Minibinder variants against a YecA family protein

The target is a YecA family protein from Halomonadaceae.

Target sequence: MNDITADTPQPVPLLEDDRLDALFEFLDSERVSEEALDLFGAHGLLTALAISTVSHDRDERHALIFDTTPDFESNQQRQETLDALDALLTNAVEVFENGNIPDLPFDLEFEDSGEDDEEHPVRLWCAGFMEGVFLDEAAWFGAQEETAAELLLPFMTLSGLFDEEDPELAALGQQPTEATRLAGQLAELTLDLYLLQRAPVEKPTPAASKGKNPKGKSGSKGKSRGPGKRH

Starting minibinder: PPFQRLDMDLFHEASRQLKALYDRRVEERGGPPDKEGMDELRRRFMASLEGSPLYHAGSVAYFFLFLMWFLDEMAAR

Computed backbone of the complex, before any changes:
């Protein structure tokens, strides 16, 4: 089997359906702040946090999702809710570490009616994902900013967060066929972004920054001045 | 900075300021910047926001401008 076909990433659910349903109902309830993320936003945010290399603690993650402390009906509801959010993150990390992709818990297709609801689950998910990216956008840019740009574009387009800044991109993302095509790429792109964040970074030694050397660096140590970039 | 969600009002304001700087640079140089020009724009813009409540939102605004600039450059190829 492996000798004939390459291994391919497999979709893996981040949480059981009944736990996702319970979390959806809680985040949609009057027990949370109006500023709280819904399930799709929280799922997207936690996926971005699993990809990110930036540190965060449990209380910070929960504060990002809830905004203010929810009005839990019981300690059991509190524990089940918080454990579900923690499991989403932990399971996303494990999925990526195994070279797999998250199975997204919603329909990725957009209706052909021309009515494009900004509350479509895919858009809410992408908005949450981009919120996670923007917690430390410099880390996502890194030394590979052009590749990061290409990989992030579908998330940005579907999120709707930038519609005021780029109306043409917004219009593209509102076309049902194009939106469906972009949404179909999201799960595989999360693994690509995960791998990008952990790719080895080659750091050229700038002459001006290395220990205040008045003369450039020694370029004779097998480090060229950009092998393919010397033209 | 605190681990907190982006303020979209601050982002839109930072984006307007950045676009004004970008457009002025394009006019002064007769065309869109190359990569080195984008790096210089980032440094000047972020320096102008140091100590401002717009600093984080400005960083995100630059990230978005960079992505749009990169897409335009790819389309020109």
């Amino acid at each position: 089997m492996n000798d004939i076909t390459a291994d391919t990433p497999q979709p893996v659910p981040l949480l059981e359906d009944d736990r996702l349903d319970a979390l959806f109902e809680f985040l949609d309830s009057e027990r949370v702040s109006e500023e709280a993320l819904d399930l799709f936003g929280a799922h997207g945010l936690l996926t971005a946090l699993a990809i990110s290399t930036v540190s965060h603690d449990r209380d910070e993650r929960h504060a990002l999702i809830f905004d203010t402390t929810p009005d839990f009906e019981s300690n059991q509801q509190r524990q089940e809710t918080l454990d579900a959010l923690d499991a989403l993150l932990t399971n996303a990390v494990e999925v990526f570490e195994n070279g797999n992709i998250p199975d997204l818990p919603f329909d990725l297709e957009f209706e052909d009616s021309g009515e494009d609801d900004e509350e479509h689950p895919v858009r809410l998910w992408c908005a949450g994902f981009m919120e996670g990216v923007f917690l430390d956008e410099a880390a996502w840019f890194g030394a590979q900013e052009e590749t990061a740009a290409e990989l992030l574009l579908p998330f940005m387009t579907l999120s709707g967060l930038f519609d005021e800044e780029d109306p043409e991109l917004a219009a593209l993302g509102q076309q049902p066929t194009e939106a469906t095509r972009l949404a179909g790429q999201l799960a595989e792109l999360t693994l690509d972004l995960y791998l990008l964040q952990r790719a080895p970074v080659e750091k050229p030694t700038p002459a001006a920054s290395k220990g205040k050397n008045p003369k450039g660096k020694s370029g004779s140590k097998g480090k060229s001045r950009g092998p393919g970039k010397r033209h | 900075p605190p681990f907190q969600r982006l303020d979209m009002d601050l982002f839109h304001e930072a984006s307007r300021q950045l676009k004004a700087l970008y457009d002025r640079r394009v006019e002064e140089r007769g065309g869109p910047p190359d990569k080195e020009g984008m790096d210089e724009l980032r440094r000047r813009f972020m320096a102008s926001l140091e100590g401002s409540p717009l600093y984080h939102a400005g960083s995100v605004a630059y990230f978005f401008l960079f992505l749009m600039w990169f897409l335009d450059e790819m389309a020109a190829r």

All structures and binding outcomes here are computed predictions rather than measurements.

With Phe66 to Tyr and Leu67 to Thr, both in the binder's third helix, the modelled complex seems more tightly bound. Tyr66 still lies against target Glu145, but now hydrogen-bonds to it and reaches Phe141. The smaller Thr67 keeps the leucine's contacts with target Ala149 and Met156 and also meets Phe141, while binder Lys35 loses its salt bridge to Glu145. Either mutation could account for the gain, and this design becomes the template for further changes.

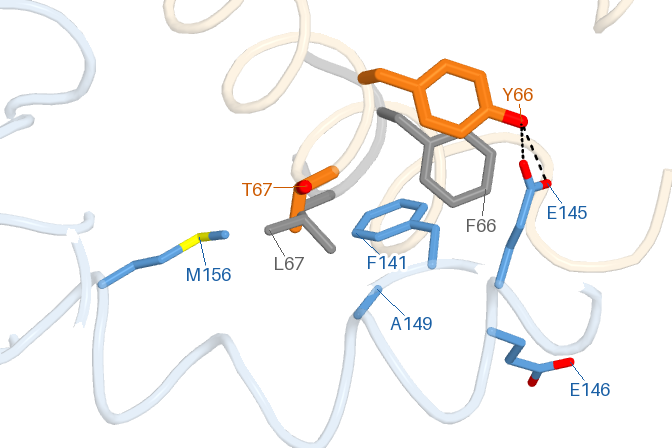
Phe66 to Tyr and Leu67 to Thr near target Phe141, Glu145, Ala149 and Met156, with old side chains gray, new ones orange and target residues blue. The close-ups each come from a single predicted structure, whose polar contacts are dashed; the discussion ignores those that don't recur across predictions.

Phe3 to Pro, in the binder's N-terminal loop, appears neutral in the prediction. Proline stays against target Glu60 and Leu64 but gives up the target's His56 and Leu135, so the aromatic ring's extra reach looks dispensable. The template keeps Phe3.

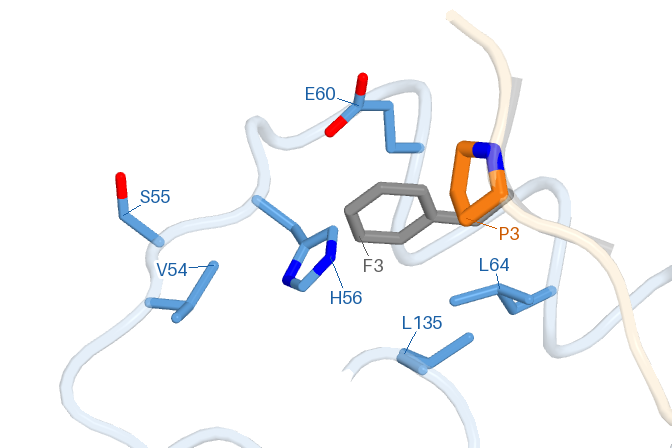
Phe3 to Pro beside target His56, Glu60, Leu64 and Leu135.

Against the template, the design with Val60 to Lys and Phe63 to Leu in the third helix ranks far lower for predicted binding. Lys60 keeps target Phe134 and adds a salt bridge to Glu137. However, where Phe63 touched target Val133, Glu137, Phe141 and Met156, leucine reaches only Phe141, and the binder shifts. The new charge pair probably cannot make up for the lost packing, though neither mutation is tested alone.

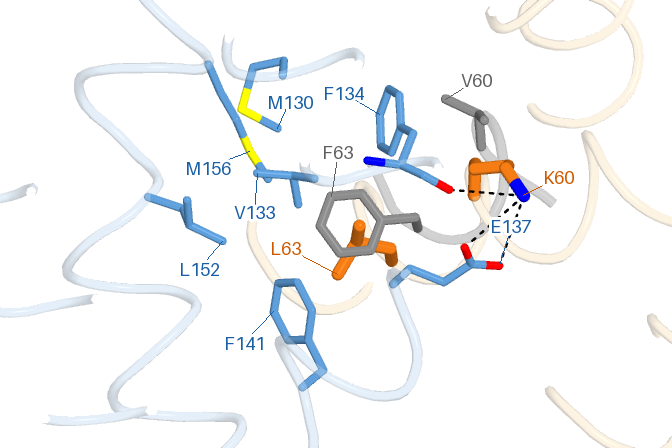
Val60 to Lys and Phe63 to Leu among target Val133, Phe134, Glu137, Phe141 and Met156.

Grafting Thr67 to Ile onto the template leaves its predicted grip unchanged. Isoleucine meets the same target residues, Phe141, Ala149 and Met156, which suggests that the threonine hydroxyl is not essential and either branched side chain fits. Thr67 stays.

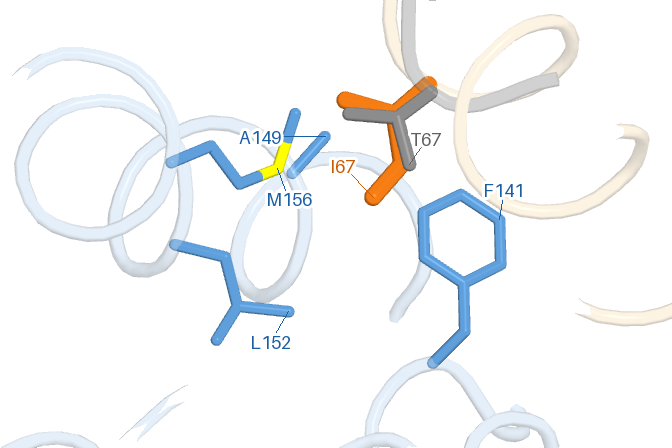
Thr67 to Ile beside target Phe141, Ala149, Leu152 and Met156.

Once Phe63 to Arg and Phe64 to Val are introduced, the binder is expected to bind far more loosely. In the template, these neighbouring rings cover a target surface running from Val133 and Phe141 to Met156, Phe162 and Leu169. The variant cannot be placed reliably, so its contacts are unknown. Plausibly a charged chain and a short one make poor cover for these hydrophobic residues, despite the acidic groups nearby.

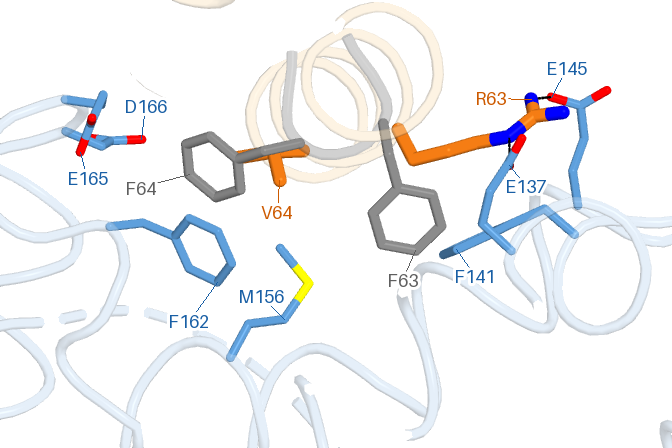
Phe63 to Arg and Phe64 to Val with target Glu137, Phe141, Met156 and Phe162.

The model suggests that Phe11 to Tyr, in the first helix, together with Phe63 to Val severely hinders recognition of the target. Tyr11 preserves the contacts with target Phe162 and Glu165. Val63 holds target Glu137 and Phe141 but loses Val133 and Met156, and binder Phe64 also comes off Met156. Suspicion again falls on position 63, although a cost from Tyr11 cannot be excluded.

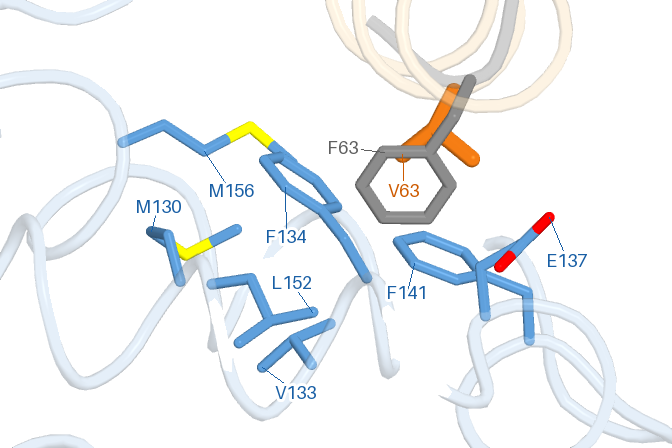
Phe63 to Val among target Val133, Glu137, Phe141 and Met156.

With Arg5 to Tyr in the N-terminal loop and Val60 to Ile, the computed complex seems more loosely bound. Arg5 hydrogen-bonds to the target backbone at Glu35 and Leu64. Tyrosine gives up those bonds, lying against target Leu64, Glu131 and Leu135 and bonding to Glu131 through its own backbone, and the binder moves. Ile60 touches target Phe134 just as valine did, so losing the arginine is the likelier cause.

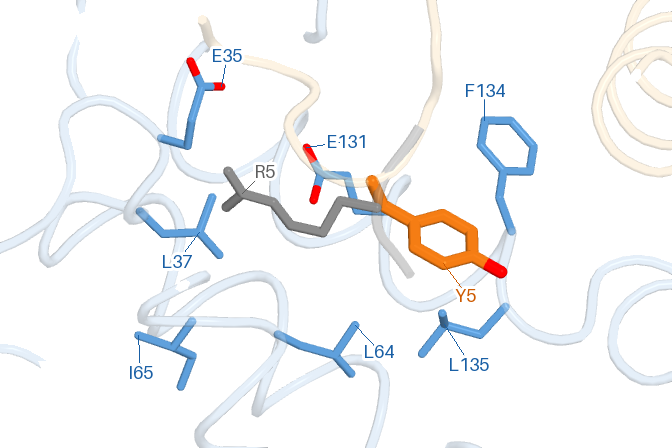
Arg5 to Tyr near target Glu35, Leu37, Leu64, Glu131 and Leu135.

Leu6 to Met, in the same loop, appears to boost predicted binding. Both residues rest on target Phe134 and make a backbone hydrogen bond to Glu131, so the local contacts do not explain the gain. Elsewhere, binder Lys35 regains its salt bridge to target Glu145, and binder His56 its bond to the target's Phe134 backbone, while some packing is lost. This design becomes the template.

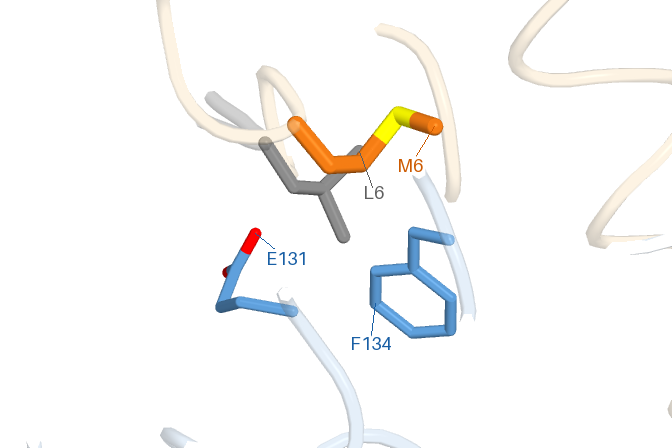
Leu6 to Met beside target Glu131 and Phe134.

Compared with this template, the design carrying Arg5 to Tyr and Phe63 to Val ranks far lower for computed binding. It removes both the side chain that bonds to the target backbone at Glu35 and Leu64 and the ring lying on target Glu137, Ala138 and Phe141. No dependable arrangement emerges, perhaps because separate anchors are weakened at once.

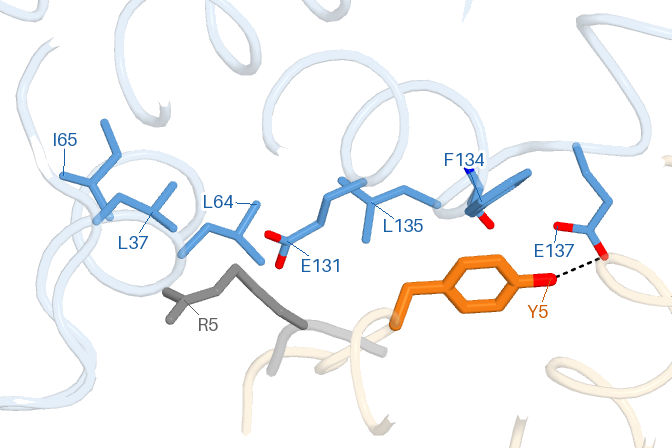
Arg5 to Tyr with target Leu37, Leu64, Glu131 and Leu135.

Putting Arg5 to Lys and Thr67 to Arg onto the template greatly loosens its predicted grip. The binder's position becomes too uncertain to read new contacts. Lysine keeps the charge but lacks the guanidinium group suited to bridging the target backbone at Glu35 and Leu64, while Arg67 may be too long and polar for threonine's place against target Ala149 and Met156. Either could be responsible.

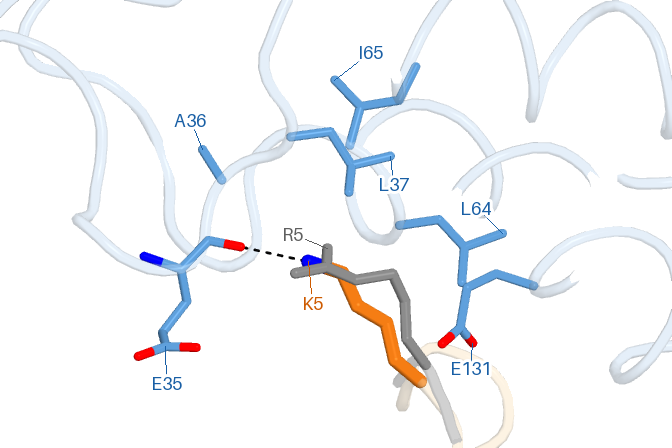
Arg5 to Lys with target Glu35, Leu37, Leu64 and Glu131.

Once the third helix carries His56 to Asp and Phe64 to Trp, the binder is predicted to hold the target far more loosely. Binder His56 hydrogen-bonds to target Glu137 and the Phe134 backbone, whereas aspartate only grazes Glu137, whose charge should repel it. Trp64 retains target Met156, Phe162 and Glu165 but loses Asp166 and Leu169 despite its greater size. The binder shifts, and both charge and bulk may contribute.

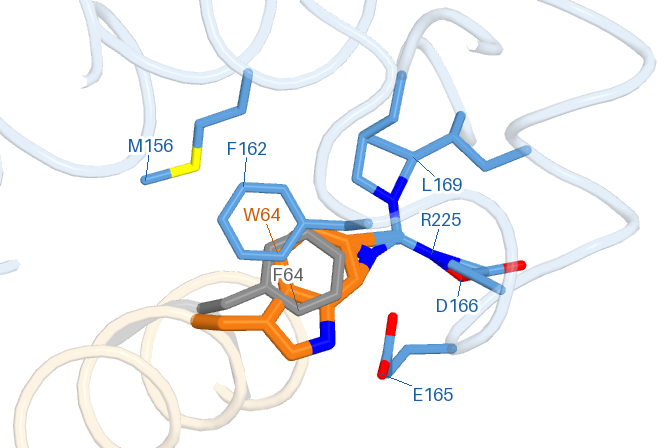
Phe64 to Trp among target Met156, Phe162, Glu165, Asp166 and Leu169.

Modelling suggests that His56 to Val with Ser59 to His, both in the third helix, strongly hinders recognition. His59 keeps the serine's hydrogen bond to target Glu137, but Val56 has no polar side chain to replace the histidine's bonds and makes no lasting contact. The binder repositions, and its Met6 loses the backbone bond to target Glu131. The missing bonds at 56 are a plausible cause, as is crowding by His59.

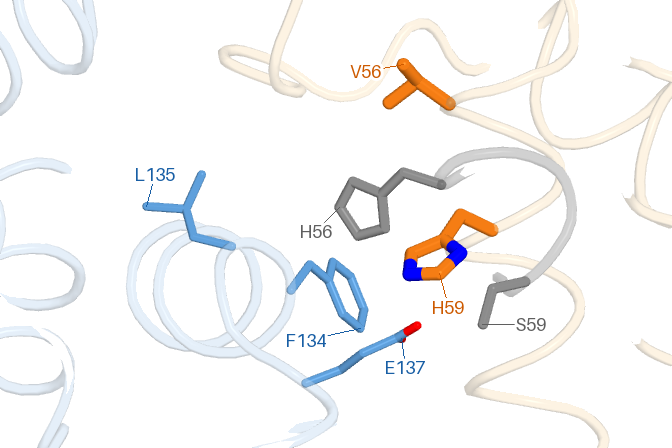
His56 to Val and Ser59 to His beside target Phe134, Leu135 and Glu137.

With His56 to Arg and Ser59 to Ala in the binder, the modelled complex seems less tightly bound. Arg56 keeps the bond to the target's Phe134 backbone and forms a salt bridge with Glu137. Ala59, lacking a hydroxyl, loses the serine's hydrogen bond to that glutamate and scarcely reaches it. The salt bridge apparently does not compensate.

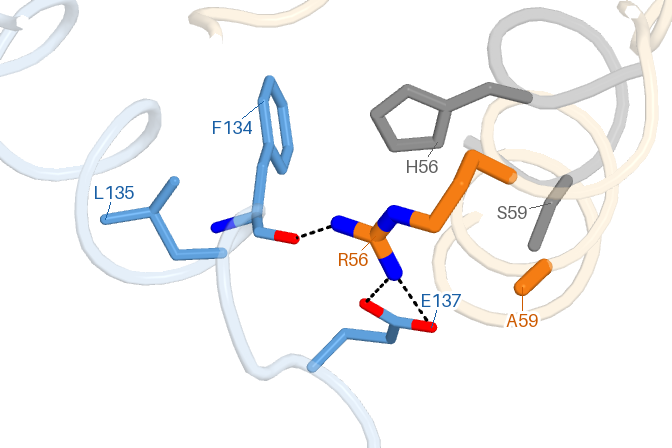
His56 to Arg and Ser59 to Ala beside target Phe134, Leu135 and Glu137.

Arg5 to Gln, on its own, appears to compromise predicted binding. The shorter, neutral glutamine loses the bonds to the target backbone at Glu35 and Leu64 and the packing against Leu37, and only brushes Glu131. The binder shifts, and its Met6 no longer bonds to target Glu131. This single mutation is the clearest sign that Arg5 helps hold the loop in place.

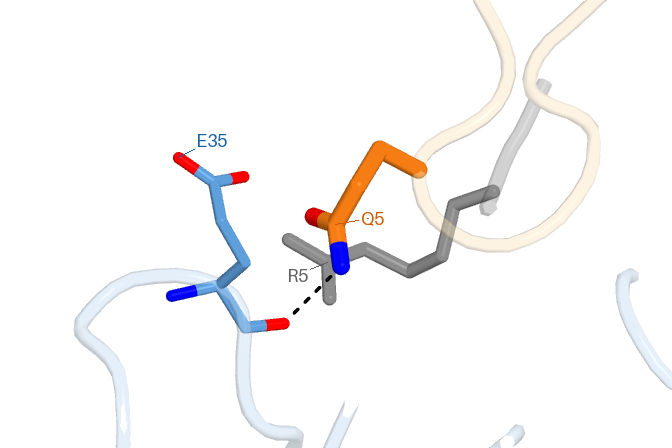
Arg5 to Gln near target Glu35, with the old binder superimposed on the new pose.

Set against the template, binder His56 to Arg alone ranks about equally for predicted binding. Here arginine only skims target Phe134, Leu135 and Glu137, so the histidine's hydrogen bonds are not indispensable, and their loss alone cannot explain the aspartate and valine designs. The result also points to Ser59 to Ala as the costly half of the earlier pair. The template keeps His56.

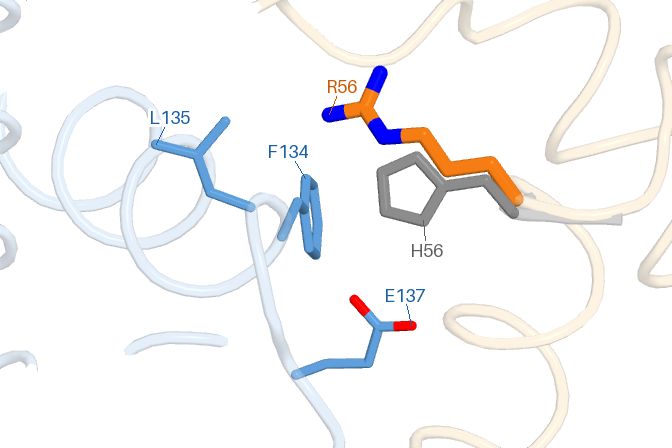
His56 to Arg beside target Phe134, Leu135 and Glu137.

Adding Leu71 to Lys, late in the third helix, leaves the template's computed grip about the same. Lysine lies against target Leu153 as leucine did, presumably through the hydrocarbon part of its side chain. The mutation is not carried forward.

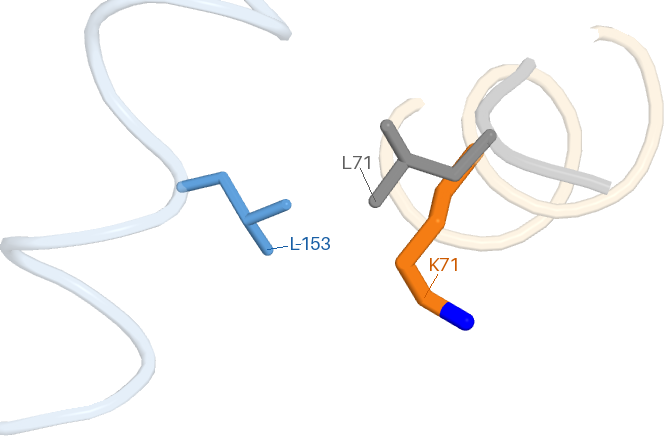
Leu71 to Lys beside target Leu153.

The best design of the series carries Leu6 to Met, Phe66 to Tyr and Leu67 to Thr. It ranks far above the start for predicted binding, with a confidently modelled interface.

Final sequence: PPFQRMDMDLFHEASRQLKALYDRRVEERGGPPDKEGMDELRRRFMASLEGSPLYHAGSVAYFFLYTMWFLDEMAAR

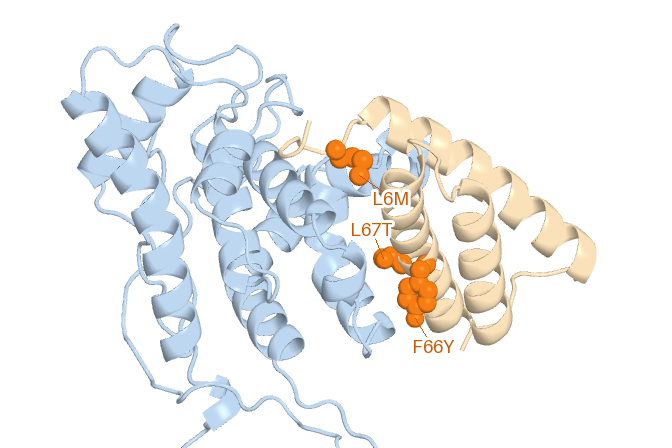
The final complex, with the target pale blue, the binder pale orange and the mutated side chains Met6, Tyr66 and Thr67 as orange spheres.

The predictions favor a binder that covers the hydrophobic patches among this target's many acidic residues. On the third helix, that means phenylalanine at 63 against target Phe141, and at 64 against Met156, Phe162 and Leu169. Every design replacing either ring fares far worse, though each carries a second mutation. Tyr66 and Thr67 are favored as a pair, with isoleucine equally acceptable at 67. Tyr66 lies against target Phe141 and Glu145, but its hydrogen bond does not persist in the final model.

In the binder's loop, the predictions favor arginine at 5, bonding to the target backbone, and methionine over leucine at 6, against target Phe134. Facing target Glu137, they appear to prefer a small hydrogen-bonding residue such as serine at 59, with histidine or arginine at 56. Binder positions 3 and 71 tolerate proline and lysine, respectively.

The changes to avoid are replacing Arg5 and, on the evidence of paired mutations, removing the ring at 63, changing the size of 64, or placing aspartate or valine at 56 or arginine at 67. Positive charge alone is not rewarded, since no design that adds it improves predicted binding, even when it forms a new salt bridge.